A binder for this site faces a problem of mixed chemistry: acidic and basic side chains lie among hydrophobic ones, on a surface of helices and loops. Covering nonpolar surface is generally favorable, but taking water away from a charge has a cost. The target is an archaeal RNA polymerase sigma-70 region 4 domain-containing protein, and the binder is a nanobody.

Target sequence: MVGIRNAFRSVKAELDEHLESINQNTAEIQANSGLLAEMEAKVDKICERLDELELVVNPGKFKRVDAKLTPREQEVFMMLYLSKGLSLGEIARRLGFTQDMVNSYIFNLISKGVPVRKELVGDVLVFSLDPEFKDLQARRNVLEIDPRISRQMTMYRL

Starting nanobody: EVQLQESGGGLVQAGGSLRLSCAASGSTISDANMGWYRQAPGKQREVVAVIDFDGDTDYVDSVKGRFTISRDNAKNTVYLQMNSLKPEDTAVYYCNVRFFDGGLTQEWGKGTLVTVSS

Predicted structure:
Amino acid sequence: MVGIRNAFRSVKAELDEHLESINQNTAEIQANSGLLAEMEAKVDKICERLDELELVVNPGKFKRVDAKLTPREQEVFMMLYLSKGLSLGEIARRLGFTQDMVNSYIFNLISKGVPVRKELVGDVLVFSLDPEFKDLQARRNVLEIDPRISRQMTMYRL
Amino acid sequence: EVQLQESGGGLVQAGGSLRLSCAASGSTISDANMGWYRQAPGKQREVVAVIDFDGDTDYVDSVKGRFTISRDNAKNTVYLQMNSLKPEDTAVYYCNVRFFDGGLTQEWGKGTLVTVSS
Repeated sequence: MVGIRNAFRSVKAELDEHLESINQNTAEIQANSGLLAEMEAKVDKICERLDELELVVNPGKFKRVDAKLTPREQEVFMMLYLSKGLSLGEIARRLGFTQDMVNSYIFNLISKGVPVRKELVGDVLVFSLDPEFKDLQARRNVLEIDPRISRQMTMYRL
Repeated sequence: EVQLQESGGGLVQAGGSLRLSCAASGSTISDANMGWYRQAPGKQREVVAVIDFDGDTDYVDSVKGRFTISRDNAKNTVYLQMNSLKPEDTAVYYCNVRFFDGGLTQEWGKGTLVTVSS
């Protein structure tokens, strides 16, 4: 009986120590969560100021897109967004569209203000997006792409 | 997981009509871009008609004016009305769905055979 009581007292003391440690860890987690939220807000403000400074230093580098992309134009845009450059034929093959359809959609992207780059690599014309525009679109959704799509762009910044 | 089932294929005389259906299950197509593709023997799969989630359509030149793509989001189904069929329309017709989650994801149906005899 005495040995059993001492065992229970020892177990209780250890449980009390674990509870105290858990409570302290919880408090530290809550404090860290608050600091992370504050840091996130400060980072967002810094990014906004950097965007503002970029517009002052290099005005007109990226224009706001004047019109919403159609869902099919967004398919072509996403293909370019996820790649480092694709030929007309590669885009057409991946999407299953004709080259005439893809060319029309790319023309529409350009006319709507999307900074599509064209480079002649050998005899093949390669289309890509400006890397700085890709980053700006991921941060600010300047194309006002459908929310169902724009959240995926944020995930690809990782 | 979305799954696509085509139906409505078969044998038809030149000049005839068929209506293909593509029933989707496992997910709603209301937010998806849809399309019909075909593959003739010895050829690569090619686009026939596409319809986006806003209802806007496009067609390959060889079927313009003869084929009509449509969607019924309430029935989770896409249709291809094929009129004035020609022997060169003979192919396996595939339904395609594209979602904008996880980048740009897509799924294909198993296909339905359309044979147009002269």

Every structure and change in binding described here is a computational prediction, not an observation. Numbering runs sequentially along each chain and follows no antibody scheme. Each round mutates the reference, the best nanobody so far, and is compared with it.

## Round 1

Q: How does the starting nanobody respond to F to P at position 99, T to N at position 105 and Q to F at position 106, all in CDR3?

A: The modelled interface improves, and this becomes the reference. F99 has no lasting target contact, whereas P99 makes a backbone hydrogen bond to target Q152. Q106 only grazes target R94, while F106 rests against target L95, a suitable hydrophobic partner. Position 105 stays out of steady contact. Elsewhere some contacts form and others lapse, and no single mutation can take the credit.

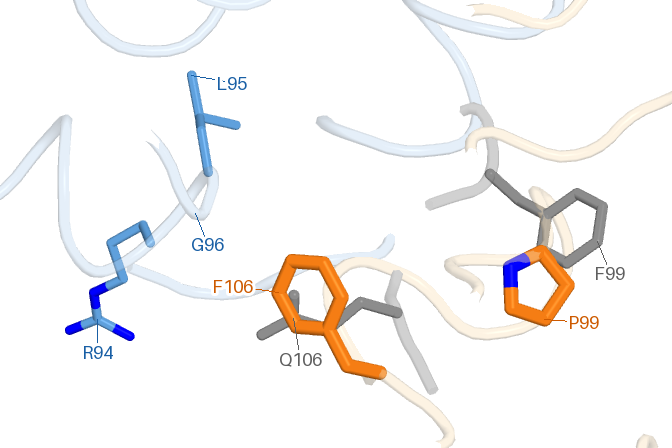
Q to F at position 106 and F to P at position 99 near target R94, L95 and G96, with old side chains gray, new ones orange and target residues blue. Only one of the repeated predictions is pictured each time, with dashes for its possible hydrogen bonds; only those that persist from model to model count as bonds in the text.

## Round 2

Q: What follows from D to Y at position 56 and D to I at position 58, in CDR2?

A: The variant scores far below the reference. D56 forms a salt bridge with target R72, and D58 touches target M101 and hydrogen bonds to target Y105. The variant cannot be placed reliably, so its contacts are unknown, but removing negative charge beside an arginine is a plausible cost.

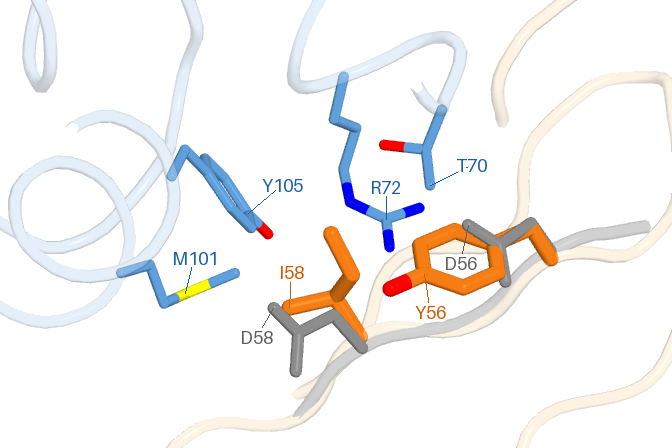
D to Y at position 56 and D to I at position 58, overlaid on the reference pose near target R72, M101 and Y105.

## Round 3

Q: How does L to Y at position 104, in CDR3, fare?

A: It is a far poorer predicted binder and is dropped. L104 nestles against target R94, L95, M153 and Y156, but Y104 finds no steady partner. The pose shifts, bringing binder R98 near the like charge of target R72. The larger, more polar ring may not fit where leucine does.

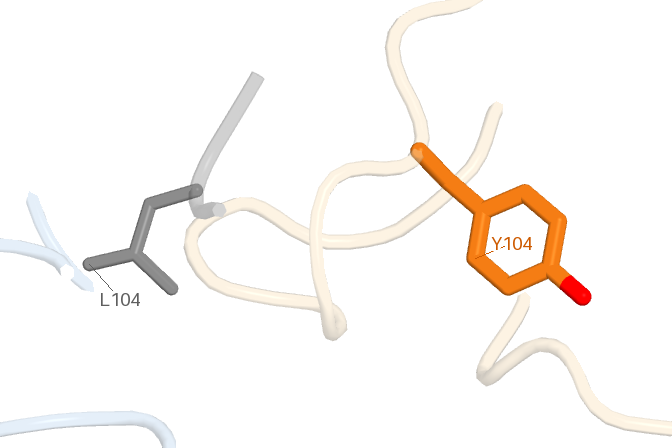
L to Y at position 104, with the old binder overlaid on the new pose.

## Round 4

Q: What is the effect of V to E at position 50, in CDR2?

A: The modelled interface deteriorates sharply, so valine stays. V50 lies against target R72 and F97, while the variant has no dependable pose. Glutamate could in principle pair with the arginine, but burying its charge beside a phenyl ring probably costs more than that would return.

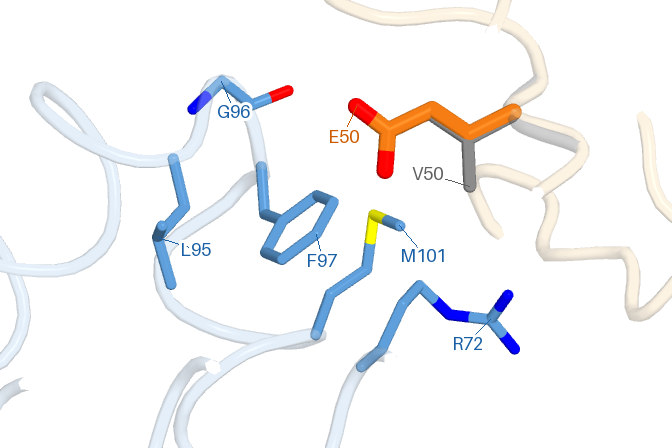
V to E at position 50, overlaid on the reference pose near target R72 and F97.

## Round 5

Q: What happens with V to M at position 50 and T to W at position 57 in CDR2, plus F to N at position 100 in CDR3?

A: The combination comes out far behind in the prediction. In the reference, V50 meets target R72 and F97, the T57 backbone hydrogen bonds to that arginine, and F100 covers target R148, I149 and Q152. No trustworthy pose emerges for the variant, leaving added bulk in CDR2 and lost nonpolar surface in CDR3 both possible causes.

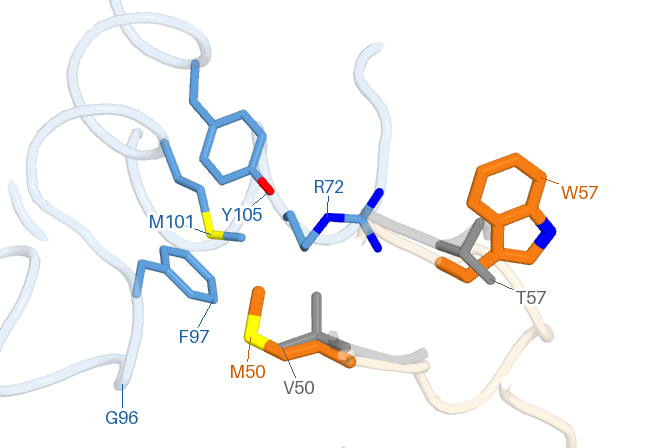
V to M at position 50 and T to W at position 57, near target R72, F97 and Y105.

## Round 6

Q: Where does R to N at position 98, in CDR3, leave the design?

A: It is far inferior by the score, and the reference stands. R98 forms a salt bridge with target E75, and the variant cannot be positioned with confidence. Asparagine is shorter and neutral, so this lone mutation suggests that charge, reach or both matter here.

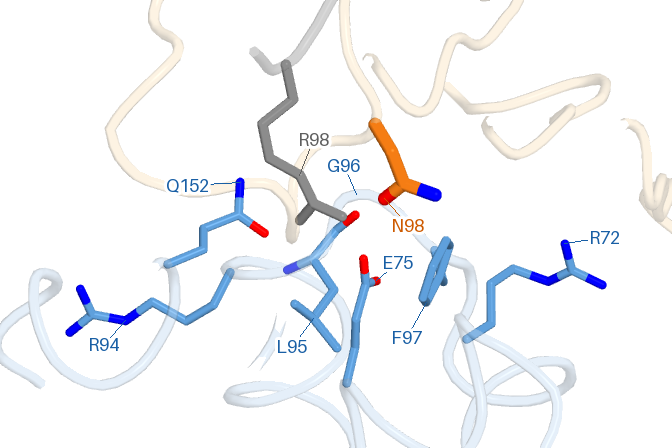
R to N at position 98, overlaid on the reference pose near target E75, L95 and F97.

## Round 7

Q: What if R to N at position 98 comes with F to I at position 106, also in CDR3?

A: This pair also scores far below the reference. It removes the arginine paired with target E75 and the ring resting on target L95, and the new contacts are uncertain. Since the mutation at 98 is damaging alone, little can be inferred about isoleucine at 106.

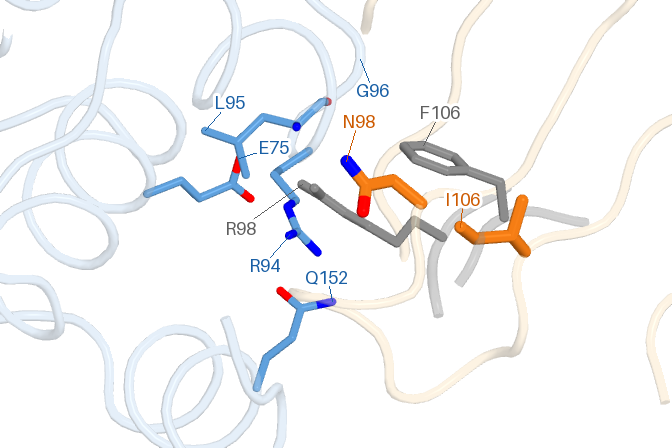
R to N at position 98 and F to I at position 106, overlaid on the reference pose near target E75 and L95.

## Round 8

Q: How does D to Y at position 52, in CDR2, compare with the reference?

A: It is a much poorer predicted binder. D52 sits against target P71 and forms a salt bridge with target R72. The variant settles into no reliable pose, perhaps because tyrosine removes the charge pairing, crowds the proline, or both.

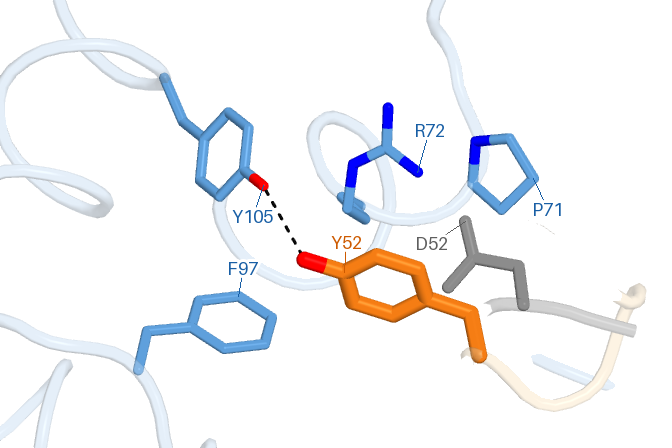
D to Y at position 52, near target P71 and R72.

## Round 9

Q: What comes of F to M at position 53, T to E at position 57 and D to I at position 58, all in CDR2?

A: The prediction puts this variant far behind. In the reference, F53 lies across target P71, R148 and I149, the T57 backbone bonds to target R72, and D58 engages target M101 and Y105. Isoleucine cannot make aspartate's side-chain hydrogen bond, which may contribute, but without a credible pose or separate tests the cause stays open.

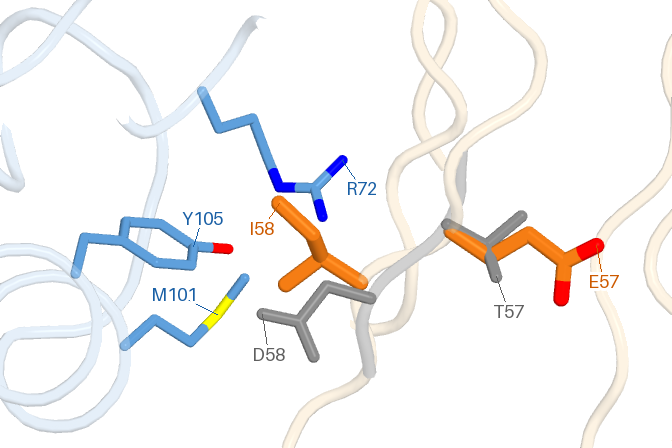
D to I at position 58 and T to E at position 57, overlaid on the reference pose near target R72, M101 and Y105.

## Round 10

Q: How do V to N at position 50 and D to N at position 58 in CDR2 fare with R to T at position 98 in CDR3?

A: By the score, the result is far inferior, and its placement is unresolved. The mutations replace a nonpolar neighbor of target F97, neutralize the partner of target Y105 and remove the charge facing target E75. Any of these could be responsible.

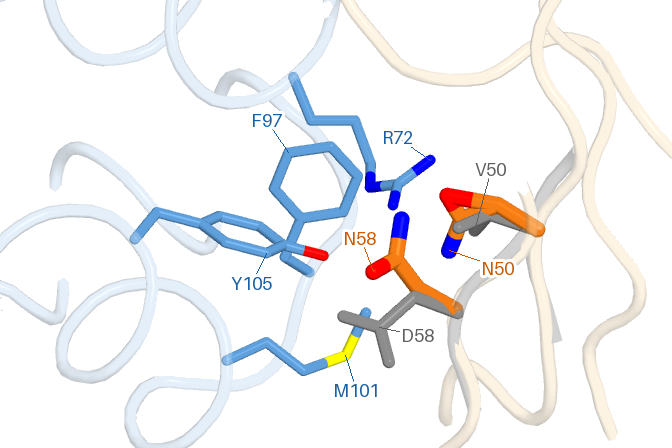
D to N at position 58 and V to N at position 50, overlaid on the reference pose near target R72, F97 and Y105.

## Round 11

Q: What does R to G at position 98, in CDR3, do?

A: The modelled interface deteriorates greatly, so arginine stays. Glycine has no side chain to pair with target E75, and no convincing pose is found. The missing salt bridge is again a likely cause, and glycine may also loosen the loop.

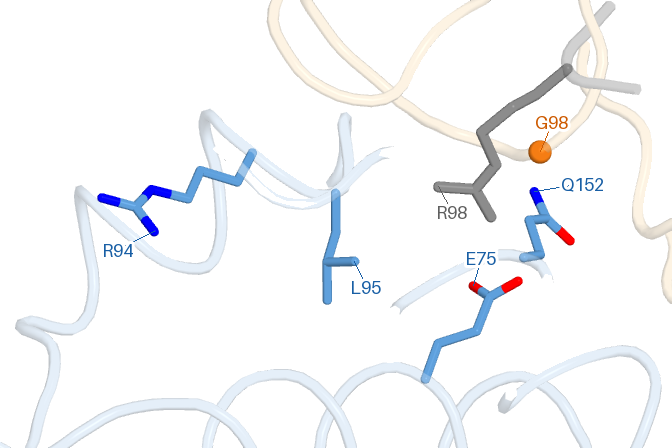
R to G at position 98, near target E75 and L95.

## Round 12

Q: What results from F to M at position 53 and T to E at position 57 in CDR2, with F to M at position 100 in CDR3?

A: The variant scores below the reference and is set aside. M53 still touches target P71, R148 and I149, and M100 still touches target R148, I149 and Q152. Position 57 trades its backbone hydrogen bond to target R72 for a glancing contact, while binder L104 and F106 gain contacts. These mixed changes do not clearly explain the decline.

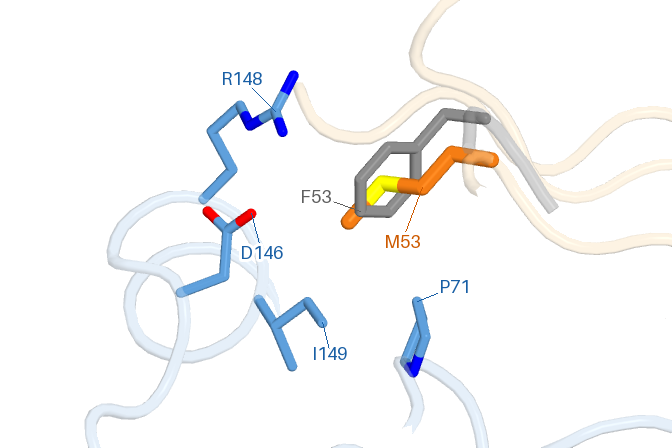
F to M at position 53, near target P71, D146, R148 and I149.

## Round 13

Q: How does the design respond to V to Q at position 50, in CDR2?

A: It comes out far behind in the prediction, with no dependable pose. Glutamine is neutral, so charge alone is unlikely to explain the earlier glutamate result. The space beside target R72 and F97 seems to prefer a small, nonpolar side chain.

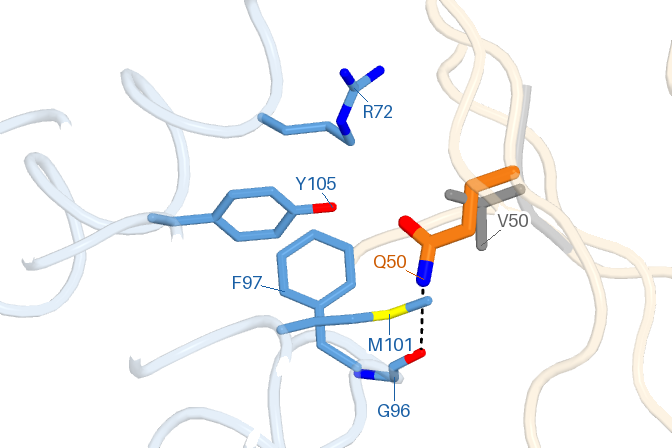
V to Q at position 50, near target R72, F97 and M101.

## Round 14

Q: What about F to I at position 53 and D to W at position 58 in CDR2, with R to M at position 98 in CDR3?

A: This is a far poorer predicted binder, and its contacts cannot be assigned. Gone are the ring against target P71, the acid bonded to target Y105 and the charge paired with target E75. Methionine is long but neutral, so the result fits a need for charge at 98 without isolating it.

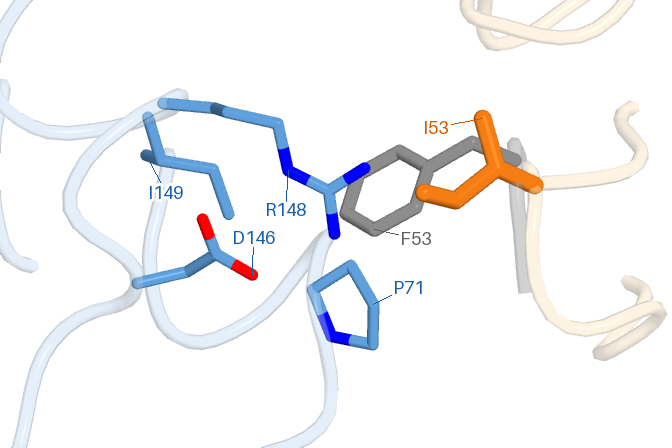
F to I at position 53, overlaid on the reference pose near target P71, R148 and I149.

## Round 15

Q: What is the effect of F to L at position 100, in CDR3?

A: The variant is superior by the score and becomes the reference. Whereas F100 lies against target R148, I149 and Q152, L100 meets target G96 and makes a backbone-to-backbone hydrogen bond with target R94. Binder D31 also regains contact with target R148. The smaller hydrophobic side chain may let the loop settle where the main chains can pair.

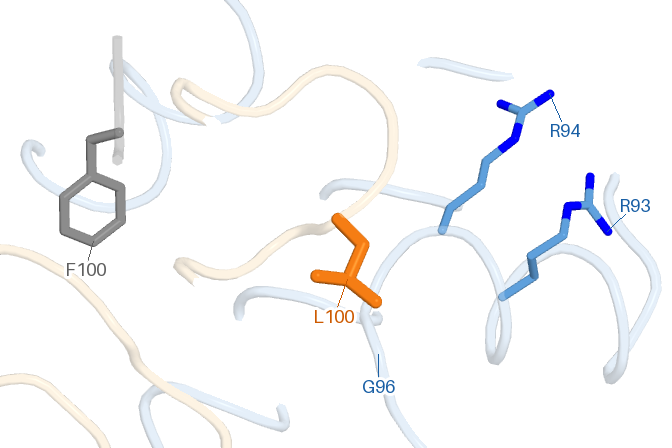
F to L at position 100, with the old binder overlaid on the new pose near target R93, R94 and G96.

## Round 16

Q: What follows from T to A at position 57 in CDR2 and D to T at position 101 in CDR3?

A: The pair comes out ahead in the prediction, and both mutations are kept. A57 only brushes target R72, without the backbone hydrogen bond of T57. T101 retains the main-chain bond to target R94 but loses the packing D101 has there, and binder N33 regains packing against target E75. The contacts offer no clear reason for the gain, and neither mutation is tested alone.

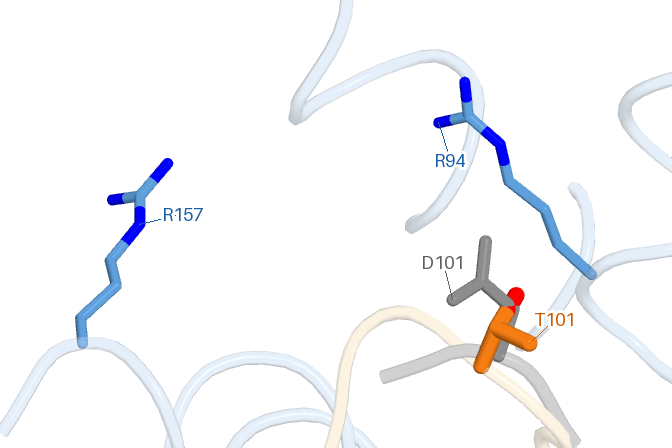
D to T at position 101, near target R94 and R157.

## Round 17

Q: How does R to N at position 98 fare now that CDR3 has changed around it?

A: It scores far below the reference and is dropped. R98 forms a salt bridge with target E75 and leans on target F97, while N98 manages only a hydrogen bond to E75. Binder Y37 loses its hold on target G96, although binder V50 and L100 gain contacts. A neutral hydrogen bond appears to be no substitute for arginine's charge and length.

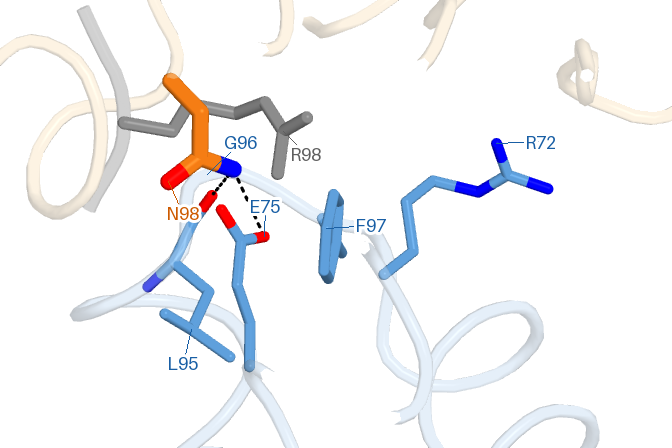
R to N at position 98, near target E75, G96 and F97.

## Round 18

Q: What does D to E at position 58, in CDR2, do?

A: The modelled interface improves, and the mutation is kept. E58 preserves the contact with target M101 and the hydrogen bond to target Y105, and adds a salt bridge to target R72, while binder D56 loses its backbone bond to that arginine. The extra methylene probably lets the same charge reach a further partner.

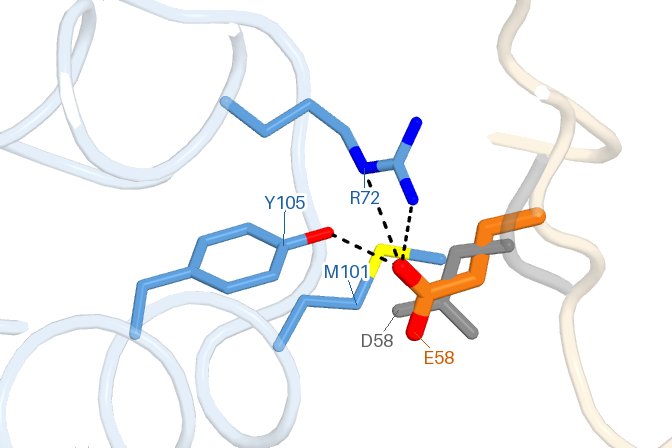
D to E at position 58, near target R72, M101 and Y105.

## What this target wants

The best design overall comes from round 18. It is a far better predicted binder than the start, has a confidently modelled interface, and carries the new residues A57, E58, P99, L100, T101, N105 and F106.

Final nanobody: EVQLQESGGGLVQAGGSLRLSCAASGSTISDANMGWYRQAPGKQREVVAVIDFDGDAEYVDSVKGRFTISRDNAKNTVYLQMNSLKPEDTAVYYCNVRPLTGGLNFEWGKGTLVTVSS

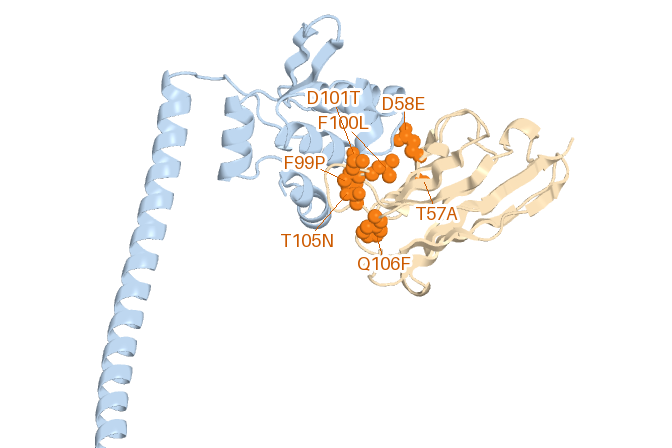
The whole final complex, with the target pale blue, the binder pale orange and side chains that differ from the start as orange spheres.

The predictions favor matching the charges of target R72 and E75. Acidic side chains at binder positions 52, 56 and 58 pair with the arginine, with glutamate preferred to aspartate at 58. Binder R98 pairs with target E75, and every variant that replaces it falls far behind.

Around those pairs, the favored design has a compact, nonpolar V50 against target F97, a hydrophobic F53 over target P71 and I149, and L104 against target Q152 and M155. Leucine is preferred to phenylalanine at 100, and the CDR3 backbone pairs with target R94 through positions 100 and 101, and with target Q152 through 104. Binder D31, N33, Y37 and V47 also make contact but are never varied.

The predictions argue against neutral residues at 98, longer polar side chains at 50, and tyrosine at 52 or 104. Removing the acid at 56 or 58 also looks unfavorable, though that evidence comes only from combined mutations.